# Substitutions in a nanobody against a PBP superfamily protein

The target is a PBP superfamily domain-containing protein from Pseudomonadota, possibly a single domain of it: MSRVKSILYCILLLLAVGKAHANGHYEVVVHPDIHQETISVNVLRAIFSMRMKTWPNGHLIKVFVLPDDHPLHNDFAKEKLSVFPYQLRSTWDRLVFSGTGQAPFRVSSNEEMLKKIANTPGAIGYLETVYINDDLHVLKIK

The starting nanobody is: DVQLVESGGGLVQPGGSLRLSCAASESISRYDYMAWYRQGPGEQRELVAVISDGGITKYADSVKGRFTISRDNAKNMVYLLMSNLRPEDTAVYYCNRKWDTPWGQGTQVTVSS

This is the structural model for those sequences.
């Protein structure tokens, strides 16, 4: 009995540490008018490649990104989207230069990302966990 | 929100030149793209030229070699230098940042003999 409890406690500690580490430095965030709790990785890719234009409730999606060379943008692109930053830029360039679409809005910092997401209905971006407050809604990626 | 104000249009003879200006109410250095569009009478607005923040440019085929887009981030200005103008270039010209930004009033260019 006590050995089984100790093993389960160690497994739970390992899972908690792993989960905290995996989610510990940034999250995908949205304006509070977006009520979804989770989003699939395929939908996330469609949003940030600017292929998806509206939320299920019909509101326009407003996409915000950090600069291409920002460490957090690099982490987000590789870890959540499975692409390099230059691949995202190439996709956006194609849309913009062909005249068929728009690109995301570039913010300069975590502080600006927070402000823009909190004040823009339909907004989505990503933000270091230390900046997240009650003005934002966190989306979990499934 | 940013305000974009176009100017520099006018009446010009075929073969002439004009320089259009777009003044922004905030720093444009954060805008990955700036663009010029035009709209002729009864026509839809069409893309004329695009410039990235790194200076990469693209032009509509109808203006390639005659028009030059540039940006001056320090002055918050975007320019369109138009050379060898033709009657079909007659339109209202607008600038925009390729993001959900309201259109300005534009500036009229009329090419007529």
């Amino acid at each position: 009995m006590s050995r089984v409890k100790s093993i389960l406690y160690c497994i739970l500690l390992l899972l908690a540490v792993g989960k905290a580490h995996a989610n510990g430095h940034y999250e995908v965030v949205v304006h509070p008018d977006i009520h979804q709790e989770t989003i699939s990785v395929n939908v996330l890719r469609a949003i940030f490649s600017m292929r998806m234009k509206t939320w299920p409730n019909g509101h326009l999606i407003k996409v915000f990104v950090l600069p291409d060379d920002h460490p957090l943008h690099n982490d987000f692109a590789k870890e959540k989207l499975s692409v390099f930053p230059y691949q995202l830029r190439s996709t956006w360039d194609r849309l913009v230069f062909s005249g068929t679409g728009q690109a995301p809005f570039r913010v300069s910092s975590n502080e600006e990302m927070l402000k823009k997401i909190a004040n823009t209905p339909g907004a989505i971006g990503y933000l270091e966990t230390v900046y997240i407050n009650d003005d934002l809604h966190v989306l979990k990626i499934k | 929100d940013v305000q974009l104000v176009e100017s520099g249009g006018g009446l010009v003879q075929p073969g002439g030149s004009l320089r259009l200006s777009c003044a922004a109410s905030e720093s444009i250095s954060r805008y990955d793209y700036m663009a010029w569009y035009r709209q002729g009478p009864g026509e839809q607005r069409e893309l004329v030229a695009v410039i990235s923040d790194g200076g990469i440019t693209k032009y509509a085929d109808s203006v390639k070699g005659r028009f030059t887009i540039s940006r001056d981030n320090a002055k918050n200005m975007v320019y369109l230098l138009m050379s060898n103008l033709r009657p079909e270039d007659t339109a209202v010209y607008y600038c925009n940042r390729k993001w959900d930004t309201p259109w300005g009033q534009g500036t009229q260019v009329t090419v007529s003999s």

The site spans a target helix carrying Arg89, Asp93, Val96 and Phe97, and the following loop through Arg106. The binder's CDR1 meets both, CDR2 covers the target's Phe97, and CDR3 lies along the loop.

Numbering is sequential along each chain, with no antibody scheme, and each mutant is compared with the parent, the best design so far. All structures and binding effects are computed and would need confirming by experiment.

## Asp32Tyr

Under Asp32Tyr, predicted affinity drops sharply. The binder's Asp32 forms salt bridges with the target's Arg89 and Arg106, and the mutant has no reliable pose. Tyrosine gives up the charge and may be too bulky beside the binder's Tyr33.

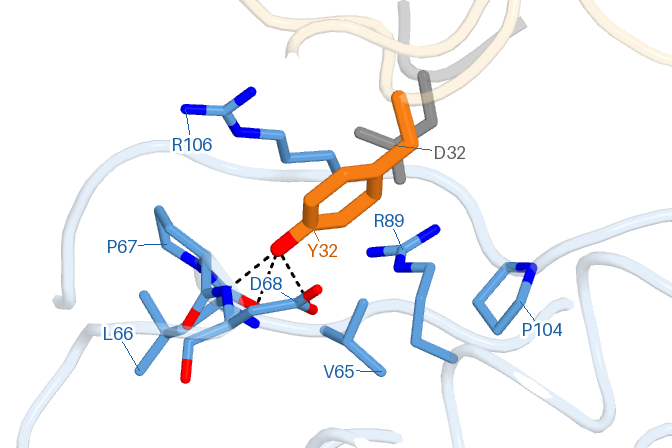
Asp32Tyr near the target's Arg89 and Arg106, with the old side chain gray, the new one orange and target residues blue. Each close-up shows one of several predicted models, with close polar atoms joined by dashes; only those that persist from model to model count as bonds in the text.

## Asp32Leu, Tyr33Trp and Val50Thr

These substitutions are expected to weaken binding greatly. In the parent, Tyr33 hydrogen-bonds to the target's Arg89 and Asp93 and rests against its Val96, Phe97 and Ala103, while Val50 also meets Phe97. Tryptophan might not fit there, but the mutant's placement is too uncertain to tell.

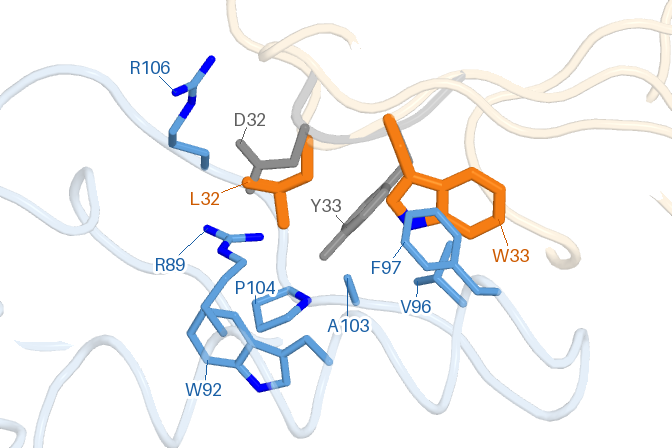
Tyr33Trp and Asp32Leu laid onto the parent's pose, near the target's Arg89, Trp92 and Val96.

## Asp32Ile and Tyr33Val

This pair strongly destabilizes the modelled complex, leaving no convincing arrangement. Neither branched aliphatic side chain can reproduce the polar bonds that the binder's Asp32 and Tyr33 make, a plausible cause of the loss.

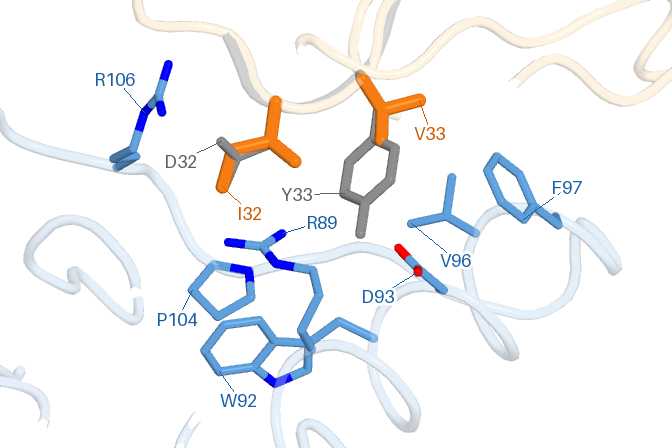
Tyr33Val and Asp32Ile laid onto the parent's pose, near the target's Arg89, Asp93 and Arg106.

## Asp32Tyr and Trp99Gly

This mutant is predicted to fall far short of the parent, and it does not dock reliably. Glycine removes the binder ring that lies against the target's Lys62, Phe64, Pro104 and Phe105. However, Asp32Tyr alone already does comparable damage, so we learn little about position 99.

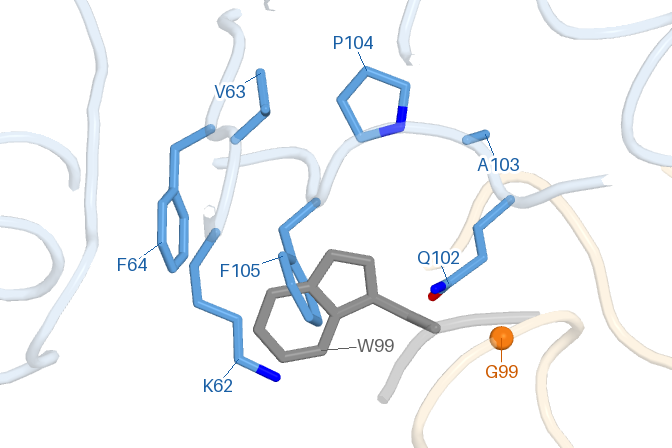
Trp99Gly near the target's Lys62, Phe64, Pro104 and Phe105.

## Arg97Tyr

Under Arg97Tyr, computed affinity hardly moves. The binder's arginine lies against the target's Phe105, whereas tyrosine only grazes it, and the binder's Trp99 loses contact with the target's Lys62. Neither contact seems decisive, and the parent stays.

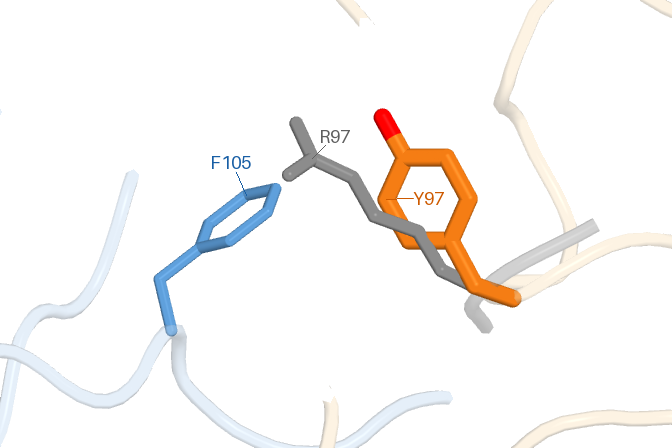
Arg97Tyr beside the target's Phe105.

## Tyr33Asp and Asp100Thr

These changes are expected to weaken binding severely, and no dependable pose emerges. Aspartate at binder position 33 would replace ring packing with a negative charge near the target's Asp93. Threonine cannot keep Asp100's salt bridge to the target's Lys62. Either could contribute.

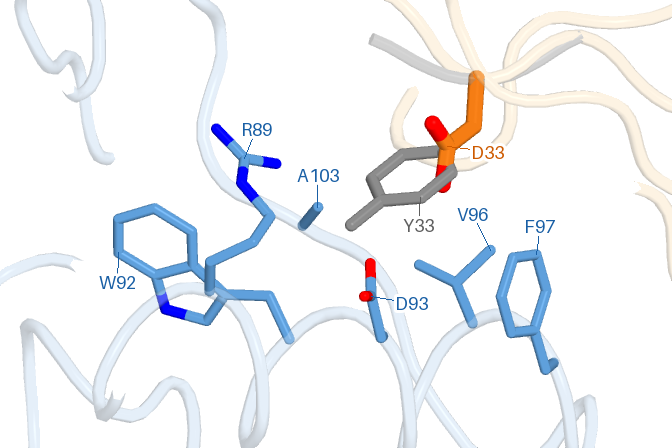
Tyr33Asp laid onto the parent's pose, near the target's Arg89, Asp93 and Val96.

## Arg30Leu and Asp32Leu

The pair leaves the predicted stability about unchanged, so it is not kept. Leu30 gives up arginine's salt bridge to the target's Glu112, but retains a backbone bond to its Arg106 and leans on its Lys116. Leu32 trades salt bridges for packing against the target's Trp92, Ala103, Pro104 and Arg106, while the binder's Asp53 picks up the target's Arg89. Position 32 can apparently do without a charge when packing and neighbours compensate.

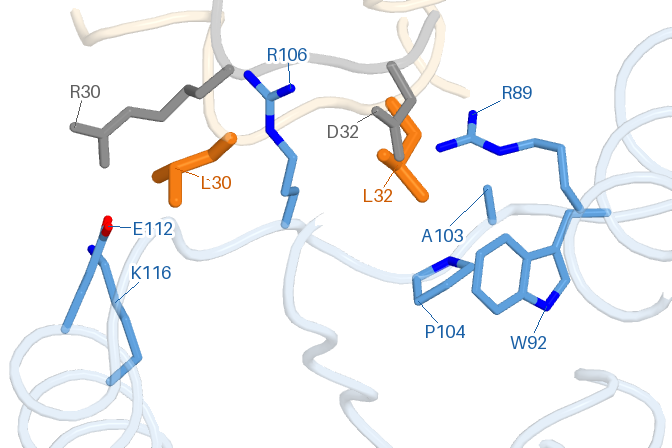
Asp32Leu and Arg30Leu among the target's Trp92, Arg106, Glu112 and Lys116.

## Arg97Gln and Asp100Arg

In the prediction, this mutant does much worse than the parent and has no trustworthy placement. Arginine at binder position 100 would face the target's Lys62 with a like charge, and Gln97 offers less surface to the target's Phe105. The effects cannot be separated.

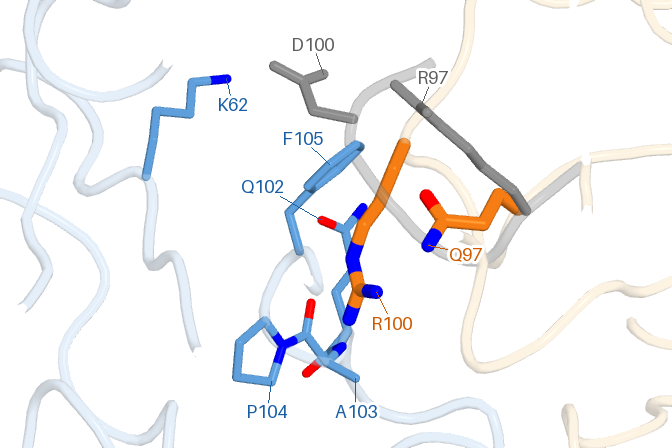
Asp100Arg and Arg97Gln laid onto the parent's pose, near the target's Lys62, Gln102 and Phe105.

## Asp32Ser, Tyr33Leu and Asp100Val

Under these substitutions, predicted affinity falls steeply. Together they remove the side chains that bond to the target's Arg89, Asp93, Arg106 and Lys62. That is probably too much to lose at once, though no firm pose is available to check.

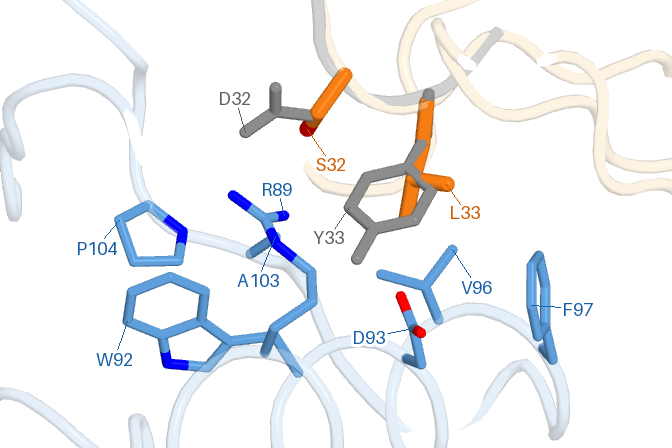
Tyr33Leu and Asp32Ser laid onto the parent's pose, near the target's Arg89, Asp93 and Val96.

## Arg30Asn and Gly54Arg

This pair is expected to improve binding, and the mutant becomes the parent. Asn30 keeps the backbone bond to the target's Arg106 but loses the salt bridge to its Glu112. Where glycine made no steady contact, Arg54 pairs with the target's Asp93 and lies along its Arg89, despite their like charges. The added reach of CDR2 is a likely explanation, although neither change is tested alone.

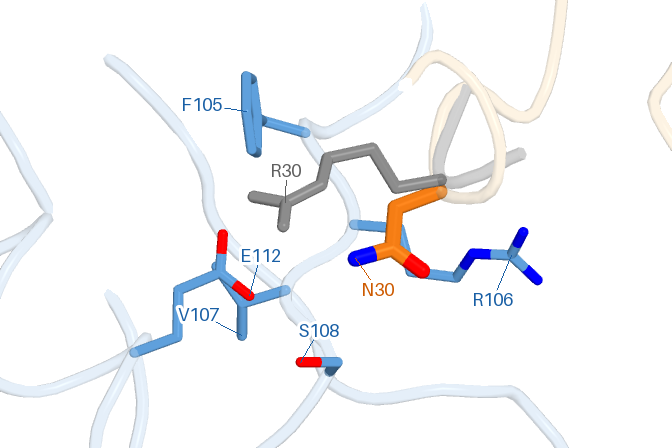
Arg30Asn near the target's Arg106 and Glu112.

## Ser52Thr, Ile56Lys and Trp99Asn

These substitutions stabilize the modelled complex and are all carried forward. Thr52 packs against the target's Phe97, which serine only brushed, and Lys56 preserves isoleucine's contact with that ring. The binder's Val50 gains the target's Val96, while its Tyr33 leaves Phe97. Of tryptophan's packing partners, Asn99 keeps only the target's Phe105, so the large ring seems dispensable here.

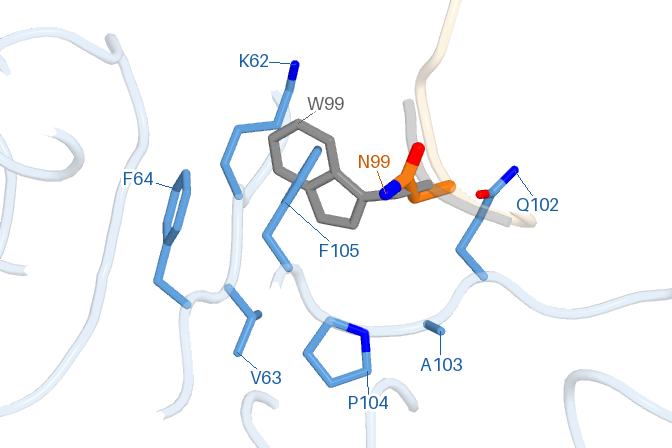
Trp99Asn near the target's Lys62, Phe64, Pro104 and Phe105.

## Asp32Tyr and Tyr33Ala

This mutant is predicted to outperform the parent and replaces it. Tyr32 gives up aspartate's salt bridges but takes over Tyr33's hydrogen bonds to the target's Arg89 and Asp93. It packs against both, and against the target's Trp92, Val96, Ala103 and Arg106. Ala33 retains only the Val96 contact. The binder's Asn30 gains a bond to the target's Lys116, while its Asp100 loses the bridge to Lys62.

Asp32Tyr fared badly with Tyr33 still present, so I infer that the site has room for one ring, and alanine frees that room. The intervening substitutions may also help.

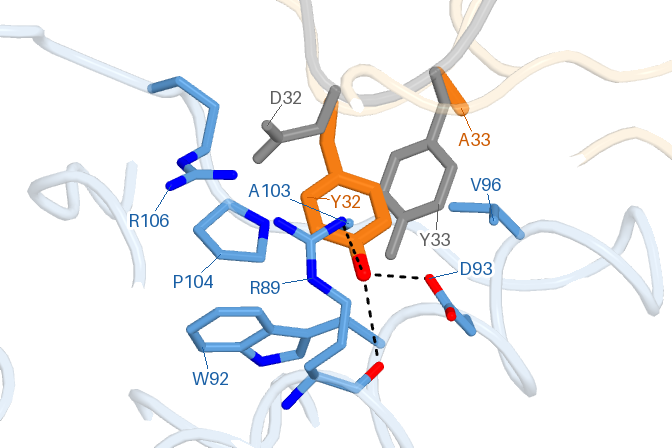
Asp32Tyr and Tyr33Ala near the target's Arg89, Trp92, Asp93 and Val96.

## Lys98Ser

Under Lys98Ser, predicted affinity rises, and serine is kept. In this parent the lysine merely skims the target's Gln102. Serine sits against the target's Val96 and hydrogen-bonds to its Gly101 backbone, as lysine did in the starting design, and the binder's Asp100 gains packing on Gln102. A short polar side chain probably lets CDR3 settle closer.

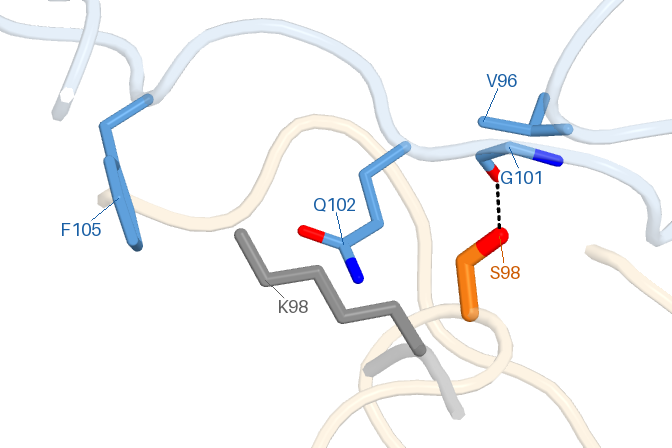
Lys98Ser near the target's Val96, Gly101 and Gln102.

## Tyr32Phe and Thr52His

These changes are expected to weaken binding greatly, and the pose becomes unreliable. Phenylalanine lacks the hydroxyl available for bonding to the target's Arg89 and Asp93, and histidine may crowd the target's Phe97, where threonine fits. Either could be responsible.

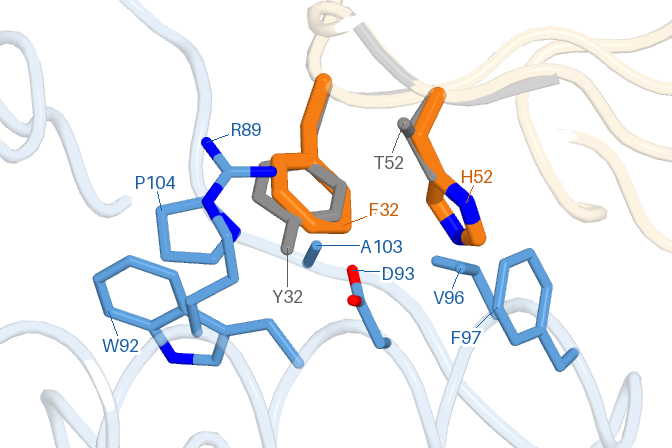
Tyr32Phe and Thr52His laid onto the parent's pose, near the target's Arg89, Asp93 and Phe97.

## Tyr32Asp, Thr57Phe and Ser98Asn

This combination destabilizes the computed complex. Asp32 regains a salt bridge to the target's Arg89, but sits near the like charge of its Asp93 and keeps only Ala103 of tyrosine's packing partners. The binder's Asp53 loses the target's Arg89, and its Arg54 switches from the target's Asp68 to Asp93. Phe57, like threonine, hardly reaches the target's Phe97, and Asn98 preserves serine's contacts, so position 32 is the likeliest cause.

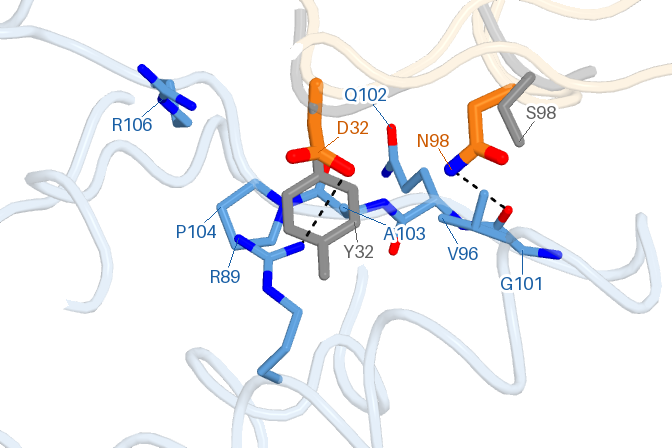
Tyr32Asp and Ser98Asn near the target's Arg89, Val96, Gly101 and Arg106.

## Lys56Leu and Ser98His

This mutant is predicted to underperform the parent by a wide margin. Lys56 has by now formed a salt bridge with the target's Asp93 while lying on its Phe97, and leucine scarcely reaches either. His98 still meets the target's Val96, but bonds to that residue's backbone instead of Gly101's. Both losses may matter.

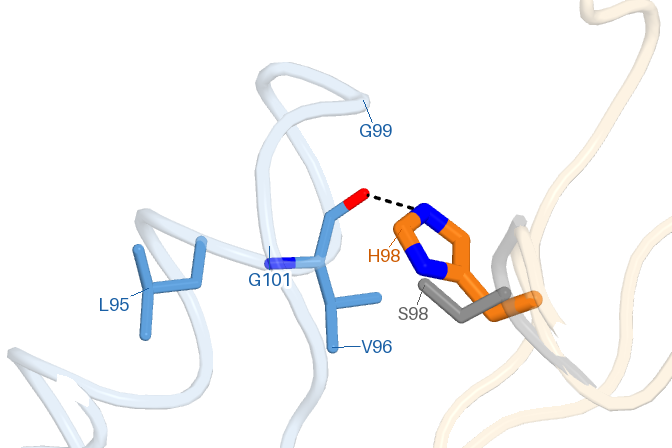
Ser98His near the target's Val96 and Gly101.

## The best design

The best design is the Lys98Ser mutant, which also carries Arg30Asn, Asp32Tyr, Tyr33Ala, Ser52Thr, Gly54Arg, Ile56Lys and Trp99Asn. It is predicted to bind far better than the start, with a confidently modelled interface.

Its sequence is: DVQLVESGGGLVQPGGSLRLSCAASESISNYYAMAWYRQGPGEQRELVAVITDRGKTKYADSVKGRFTISRDNAKNMVYLLMSNLRPEDTAVYYCNRSNDTPWGQGTQVTVSS

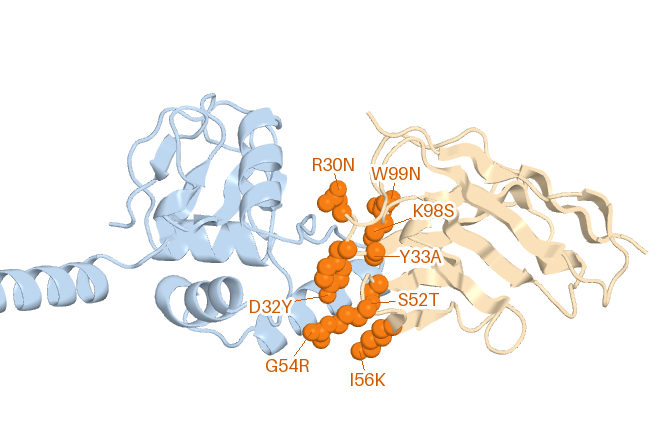
The whole final complex, with the target pale blue, the binder pale orange and side chains that differ from the start as orange spheres.

## What this target wants from a binder

The predictions favor a tyrosine at binder position 32, packed between the target's helix and loop and bonded to its Arg89 and Asp93, with a small residue at 33. Binder Asn30 holds the target's Arg106 backbone, Glu112 and Lys116.

In CDR2 they favor complementary charges: binder Asp53 for the target's Arg89 and Arg106, Arg54 for its Asp68, and Lys56 for its Asp93. The target's Phe97 is covered by the binder's Val50, Thr52, Lys56 and Lys58.

In CDR3 they favor a small polar residue at 98, against the target's Val96 and Gly101, while the binder's Asn99 and Asp100 bond to the target's Gln102.

They disfavor adjacent rings at binder positions 32 and 33, and any design with tyrosine at neither. Histidine at 52 or 98, leucine at 56 and replacements for Asp100 also warrant caution, though each appears only alongside other substitutions.